The starting design is a 118-residue nanobody, modelled against a Toprim domain-containing protein from a Candidatus Bathyarchaeota archaeon.

Target sequence: MSLQERLESLMHLLELLAEESDKGLPIIVEGRRDEEALRKLGIRGSVVLSKNFGRSLVDVVDYVQRLGDEAIILVDFDRRGQEWAMNLARNLESAGVTANLQFWREFMHVAGRWVKDVEGIPSFIETLKRKVNRF

Starting nanobody: QVQLQESGGGLVQAGGSLRLSCAASGSTSGIFKMGWYRQAPGKEREFVAAILGRVFPDYADSVKGRFTISRDNAKNTVYLQMNSLKPEDTAVYYCAVKLYGEDDYVYWGQGTQVTVSS

Structure prediction before any mutation:
């Protein structure tokens, strides 16, 4: 995948994410800095900070369940994040909330080699911008 | 296939402002970048500004702080707010659009004249 293709893939994923967020699907991230990054990326909808609930999967699921029947999981892209994403997804599904992992998988595929979390995505995009043609 | 329609050009006094618009229409695979180039008589076409998505602007050094690019994705329209205009900003301004998945191909508008008088 070329630098140009990688930048295009990232921007396309962000447009799709923004569309789902505008429809009212909450995005679950780990902390405040991930939310700040999403806002820098143009995401305007509801964001749930899993760190606000400590280590309680039950509390995160209970809160998200009140928001609707589907949520987007967008946690860290490393091994610890994978374990958390799978546990959270399993518990959401058991509570009748569809766990959307597609964006997490796609962002990890396109950017996970260079960034470990959503917090790092804005600066990675700026780096790619400088390395490709202005037009 | 994309068609571009620029508007908002005209004659303005130095220190004044203009707002250029460019609407993209037609069958698209999605718009990756939108931006503006300009060409003054006897000079090569030069980069002015571009926006990646809605939130990643880029500007030529000569216009930073004076020009602001923005994009309305719902309308596939890019805007260039030009403040503190100088006679050296006089040029034909061209809208440029790059779609996803079309490599380096760039769609160009017909251009709109901006004239800044002393």
């Amino acid at each position: 995948m070329s630098l140009q293709e990688r930048l295009e893939s990232l921007m396309h994923l962000l447009e799709l994410l923004a569309e789902e967020s505008d429809k009212g699907l909450p995005i679950i991230v780990e902390g405040r800095r991930d939310e700040e990054a999403l806002r820098k990326l143009g995401i305007r909808g509801s964001v749930v900070l899993s760190k606000n609930f400590g280590r309680s999967l039950v509390d995160v699921v209970d809160y998200v369940q009140r928001l609707g029947d589907e949520a987007i999981i967008l946690v860290d892209f490393d091994r610890r994040g994978q374990e958390w994403a799978m546990n959270l997804a399993r518990n959401l599904e058991s509570a009748g909330v569809t766990a959307n992992l597609q964006f997490w998988r796609e962002f990890m595929h396109v950017a996970g080699r260079w960034v470990k979390d959503v917090e790092g995505i804005p600066s990675f995009i700026e780096t790619l911008k400088r390395k490709v043609n202005r037009f | 296939q994309v068609q571009l329609q620029e508007s908002g050009g005209g004659l303005v006094q130095a220190g004044g402002s203009l707002r250029l618009s460019c609407a993209a229409s037609g069958s698209t695979s999605g718009i990756f970048k939108m931006g503006w180039y300009r060409q003054a008589p006897g000079k090569e076409r030069e980069f002015v500004a571009a926006i990646l998505g809605r939130v990643f602007p880029d500007y030529a050094d000569s216009v930073k702080g004076r020009f602001t690019i923005s994009r309305d994705n719902a309308k596939n329209t890019v805007y260039l707010q030009m403040n503190s205009l100088k006679p050296e900003d006089t040029a034909v301004y061209y809208c440029a659009v790059k779609l996803y998945g079309e490599d380096d191909y760039v769609y160009w508008g017909q251009g709109t004249q901006v004239t800044v008088s002393s």

Residues are numbered sequentially along each chain, without an antibody scheme. The binder's F32 in CDR1 and Y100 in CDR3 rest on the target's first helix. In CDR2, L52 and F56 lie against target M11 and K129, while D58 pairs with target R134. The binder's K33, Y37, A50, A96, K98 and V106 surround the target's last residue, F135. All structures and outcomes here come from computation, not experiment.

What is the expected effect of F32I? Improved binding is predicted, so this variant becomes the current lead. Phenylalanine touches target Q4, L7, E8 and M11, whereas the smaller isoleucine sits further along the helix, on E8, M11 and H12. Binder K33 loses its backbone hydrogen bonds to the target, but binder R54 gains salt bridges to target E15 and D22, so the benefit may come from a shifted fit.

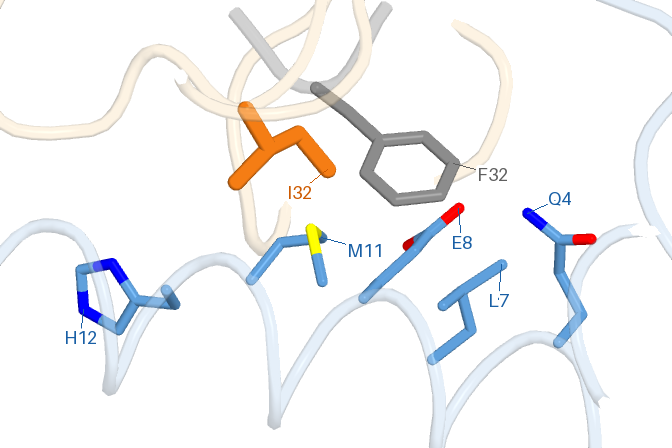
F32I beside target Q4, L7, E8, M11 and H12, with the old side chain gray, the new one orange and target residues blue. Throughout, dashed lines are the polar contacts of just the one model drawn; the text counts only contacts that most of the models share.

Would you agree that V55S, in CDR2, makes a better binder? The prediction is about equal, and the current lead stays. Serine keeps valine's contact with target L41 and adds hydrogen bonds to the backbone of K40 and G42, with no apparent net benefit.

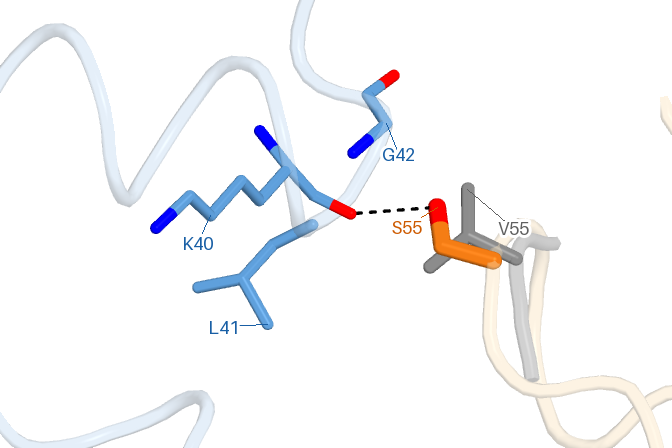
V55S beside target K40, L41 and G42.

Does V55Y/A96L tighten or loosen the modelled complex? It loosens it, and both edits are dropped. Tyrosine covers target L41 and G42, and leucine in CDR3 touches target F135 as alanine did, while binder R54 leaves target A18. The added bulk may disturb the fit, but neither edit can be blamed alone.

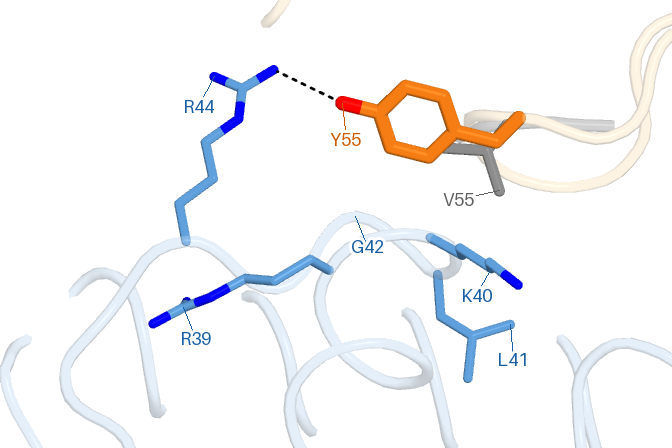
V55Y beside target R39, K40, L41, G42 and R44.

How does the Y100D variant compare with the current lead? It is predicted to bind far more weakly, with no reliable placement on the target. The tyrosine lies across target E8, S9 and H12. Aspartate gives up that broad ring and would bring a negative charge close to E8, both plausible costs.

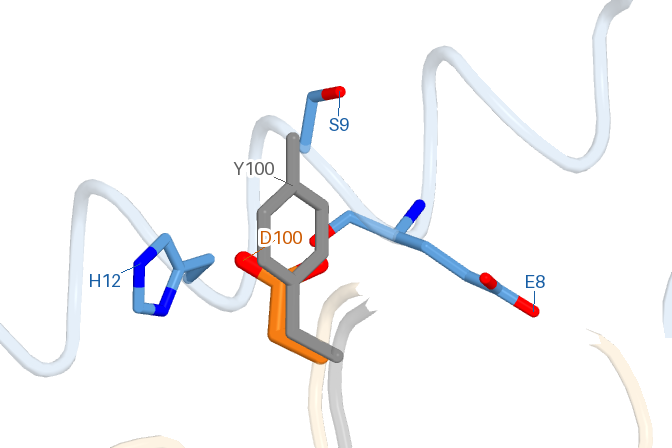
Y100D laid onto the earlier design's pose, beside target E8, S9 and H12.

What would you expect R54M to do to binding? It probably weakens it. Methionine lies against target L14, E15 and A18, but cannot reproduce arginine's salt bridges to E15 and D22. This acidic stretch of helix seems to reward charge beyond nonpolar contact, so arginine stays.

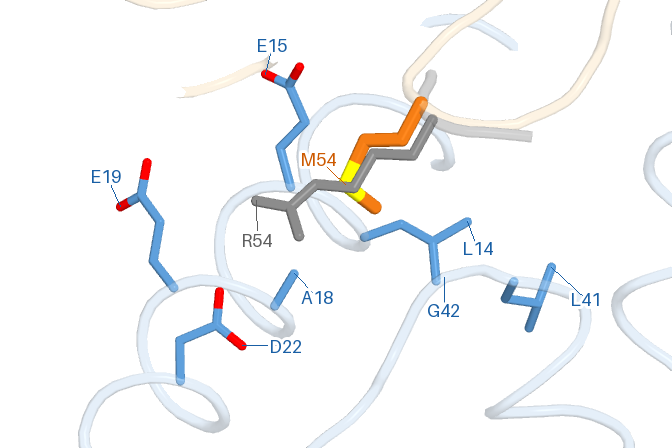
R54M beside target L14, E15, A18, E19, D22, L41 and G42.

Is G53D, in CDR2, beneficial, detrimental or neutral? It is predicted to be strongly detrimental, and the model cannot settle on a pose. Glycine only grazes target M11, but there may be little room for a side chain, or the loop may need glycine's backbone freedom.

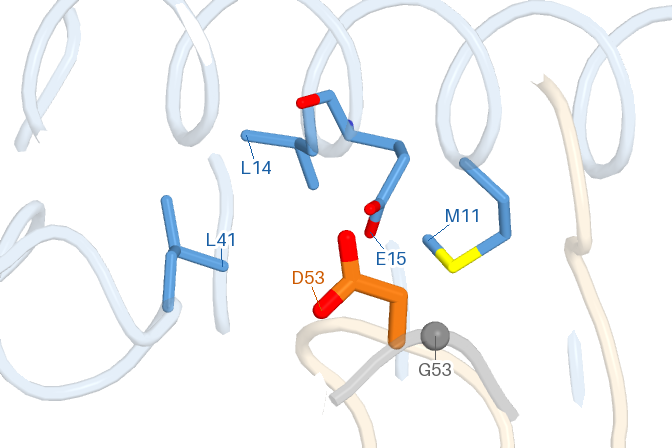
G53D laid onto the earlier design's pose, beside target M11, L14, E15 and L41.

What outcome do you expect from S29G/G53K? Greatly diminished binding is predicted, again with an uncertain pose. The CDR1 serine only brushes target H12, E15 and E19. The edits cannot be separated, but poor results with both charges at binder position 53 suggest a problem of space or loop shape.

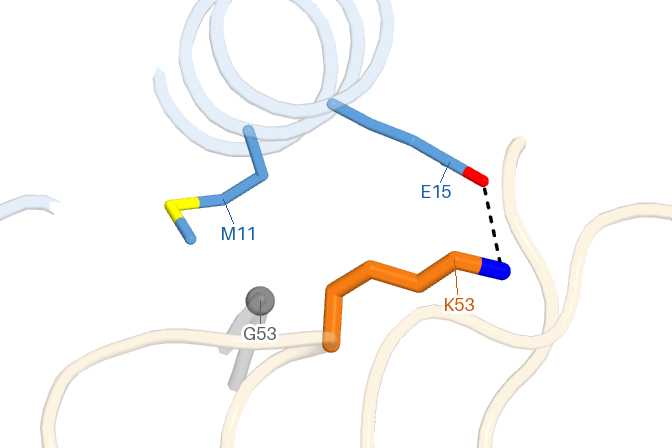
G53K beside target M11 and E15.

Is the S29K/Y100I variant a better binder than the current lead? No, it is predicted to be far worse. Lysine finds no lasting partner, and isoleucine keeps target E8 and H12 but loses S9. A salt bridge from binder framework residue R71 to target E15 also disappears. Losing the ring may matter, as with Y100D, though the lysine could contribute.

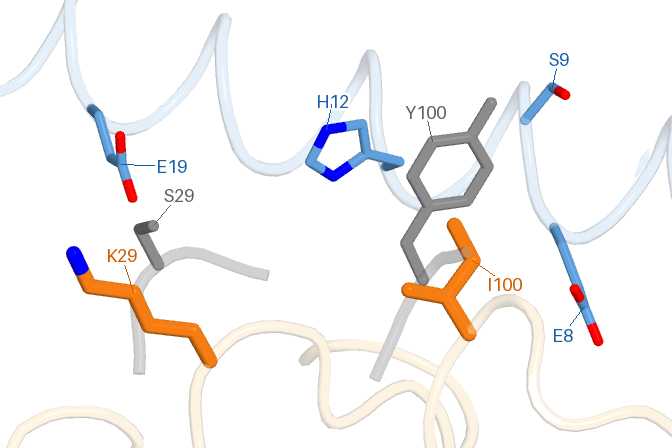
S29K/Y100I beside target E8, S9, H12 and E19.

In the model, does F56E tighten or loosen the complex? It loosens it greatly. Phenylalanine nestles among target L41, I125, E126 and K129, while glutamate merely skims K129. A carboxylate is likely a poor match for this partly hydrophobic patch, despite the nearby lysine.

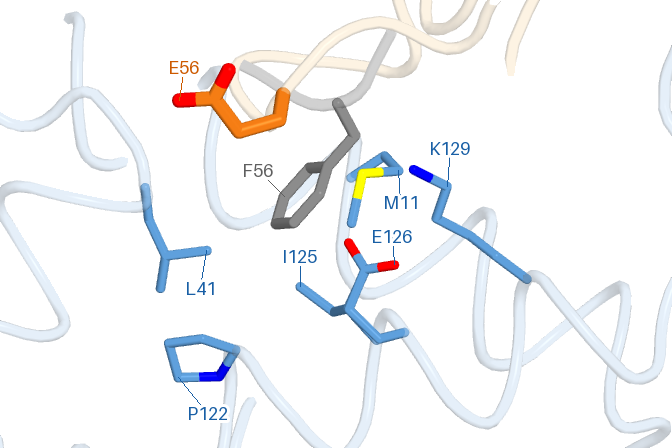
F56E beside target M11, L41, P122, I125, E126 and K129.

How does the L52E/R54H variant compare with the current lead? Its predicted binding is far weaker, and no dependable pose emerges. Glutamate puts a charge where leucine met target L7, M11 and K129. Histidine, shorter than arginine and mostly neutral, is unlikely to bridge target E15 and D22. Either edit could be responsible.

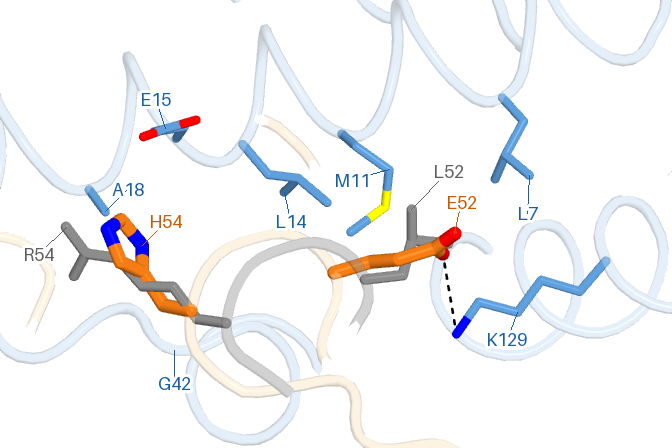
L52E/R54H beside target L7, M11, L14, E15, A18, G42 and K129.

What, if anything, should F56Y/D58E do to binding? It probably strengthens it, and both edits join F32I in the current lead. Tyrosine keeps a ring against target L41, I125 and K129, trading E126 for M11. Aspartate had been left only grazing target R134, and the longer glutamate forms a salt bridge with it. Both changes make chemical sense, but their shares of the gain are unknown.

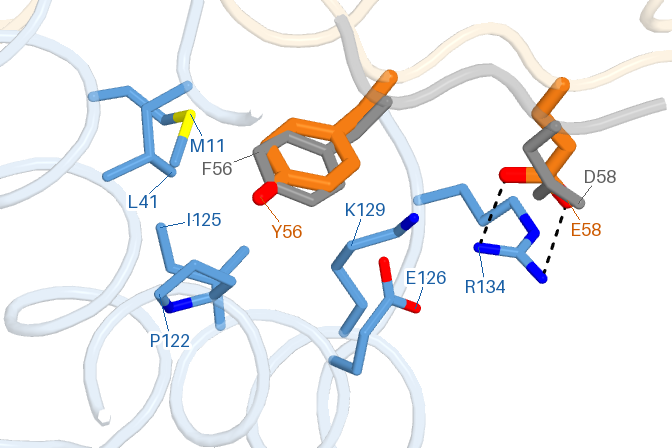
F56Y/D58E beside target M11, L41, P122, I125, E126, K129 and R134.

Would you call Y100S/V106T beneficial, detrimental or neutral? Strongly detrimental is the prediction, with no trustworthy pose. Serine is probably too short to replace tyrosine, which covers target E8, S9 and H12 and now hydrogen-bonds to S9. Threonine also adds polarity where valine touched target F135, so the cause may be shared.

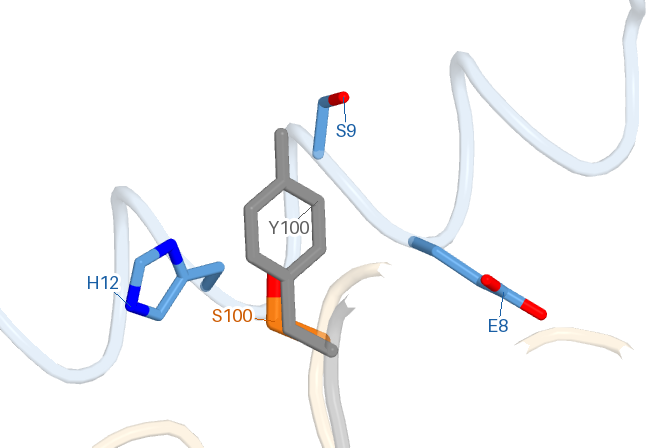
Y100S laid onto the earlier design's pose, beside target E8, S9 and H12.

What is the expected outcome of R54S? Binding is probably much diminished, and the placement becomes uncertain. Serine has neither the charge to pair with target E15 and D22 nor the length to cover A18. Methionine retains that length, which may explain its milder penalty.

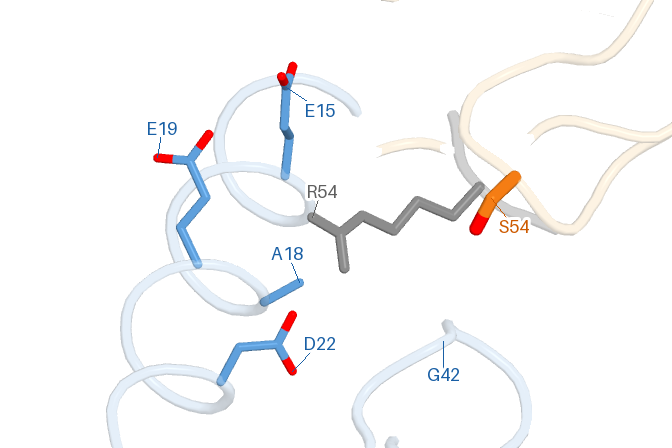
R54S beside target E15, A18, E19, D22 and G42.

Would you agree that E58W improves on the current lead? The model disagrees, predicting far worse binding. Tryptophan lies against target K129 and R134 but forfeits the salt bridge to R134. Charge pairing appears more valuable here than a large ring.

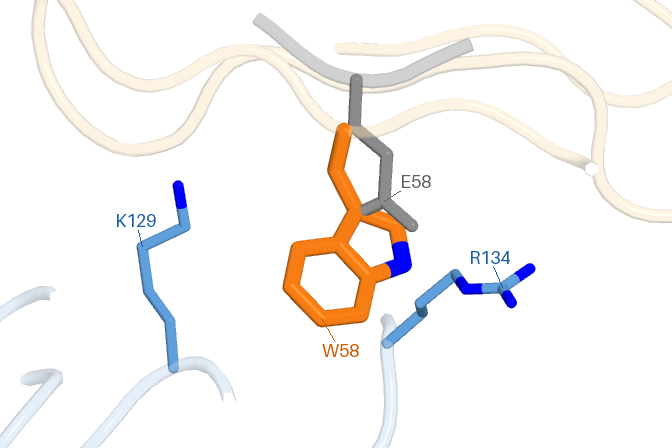
E58W beside target K129 and R134.

Does G30R, in CDR1, tighten or loosen the computed complex? It tightens it, and the edit joins the current lead. Arginine, like glycine, only brushes target H12, so the contacts do not explain the gain. Attraction to the acidic helix or a change in loop shape is possible.

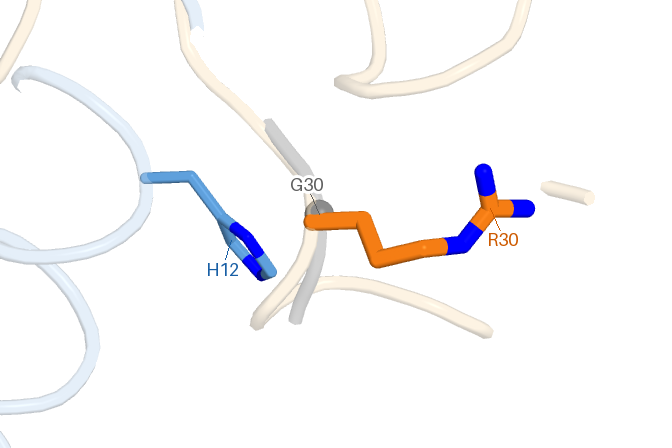
G30R beside target H12.

How does the V55T variant compare with the current lead? It is predicted to bind far more weakly, without a convincing pose, and is dropped. Threonine swaps a methyl for a hydroxyl in the side chain touching target L41. Serine was tolerated in an earlier lead, so polarity alone is no explanation, and the cause remains unclear.

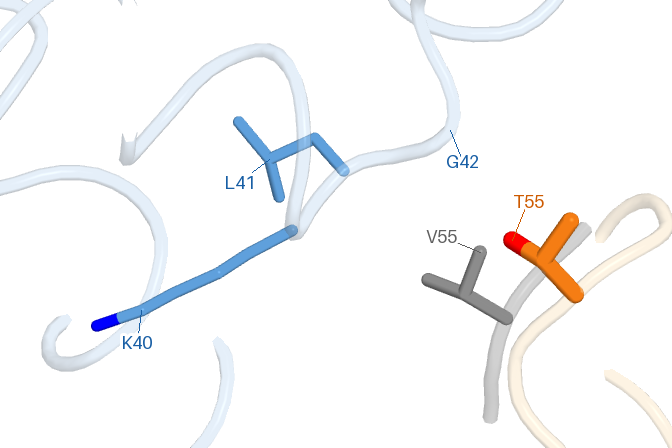
V55T beside target K40, L41 and G42.

The best design overall carries G30R/F32I/F56Y/D58E. It is predicted to bind far better than the start, with a confidently modelled interface.

Final nanobody: QVQLQESGGGLVQAGGSLRLSCAASGSTSRIIKMGWYRQAPGKEREFVAAILGRVYPEYADSVKGRFTISRDNAKNTVYLQMNSLKPEDTAVYYCAVKLYGEDDYVYWGQGTQVTVSS

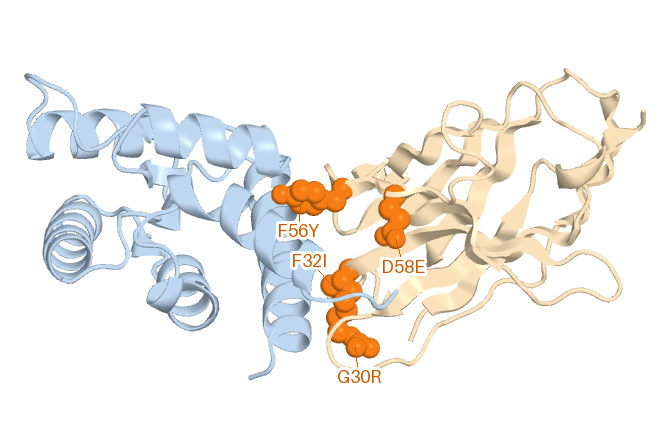
The final complex, with the target pale blue, the binder pale orange and side chains that differ from the start as orange spheres.

Along the target's first helix, the predictions favor isoleucine over phenylalanine at binder position 32, tyrosine at 100 across target E8, S9 and H12, and arginine at 54 reaching target E15 and D22. In the final model, binder R71 and K98 add salt bridges to target E15 and E8, and binder S29 hydrogen-bonds to target E19. Arginine is also favored at binder position 30, without a clear partner.

Around target M11, I125 and K129, the predictions favor an aromatic ring at binder position 56, with binder L52 and V55 retained nearby. Glutamate at binder position 58 suits target R134, although that salt bridge is not evident in the final model. Binder K33, Y37, A96 and K98 hold target F135. The predictions argue against charged replacements for binder G53, acids at 56 or 100, loss of arginine at 54, threonine at 55 and tryptophan at 58.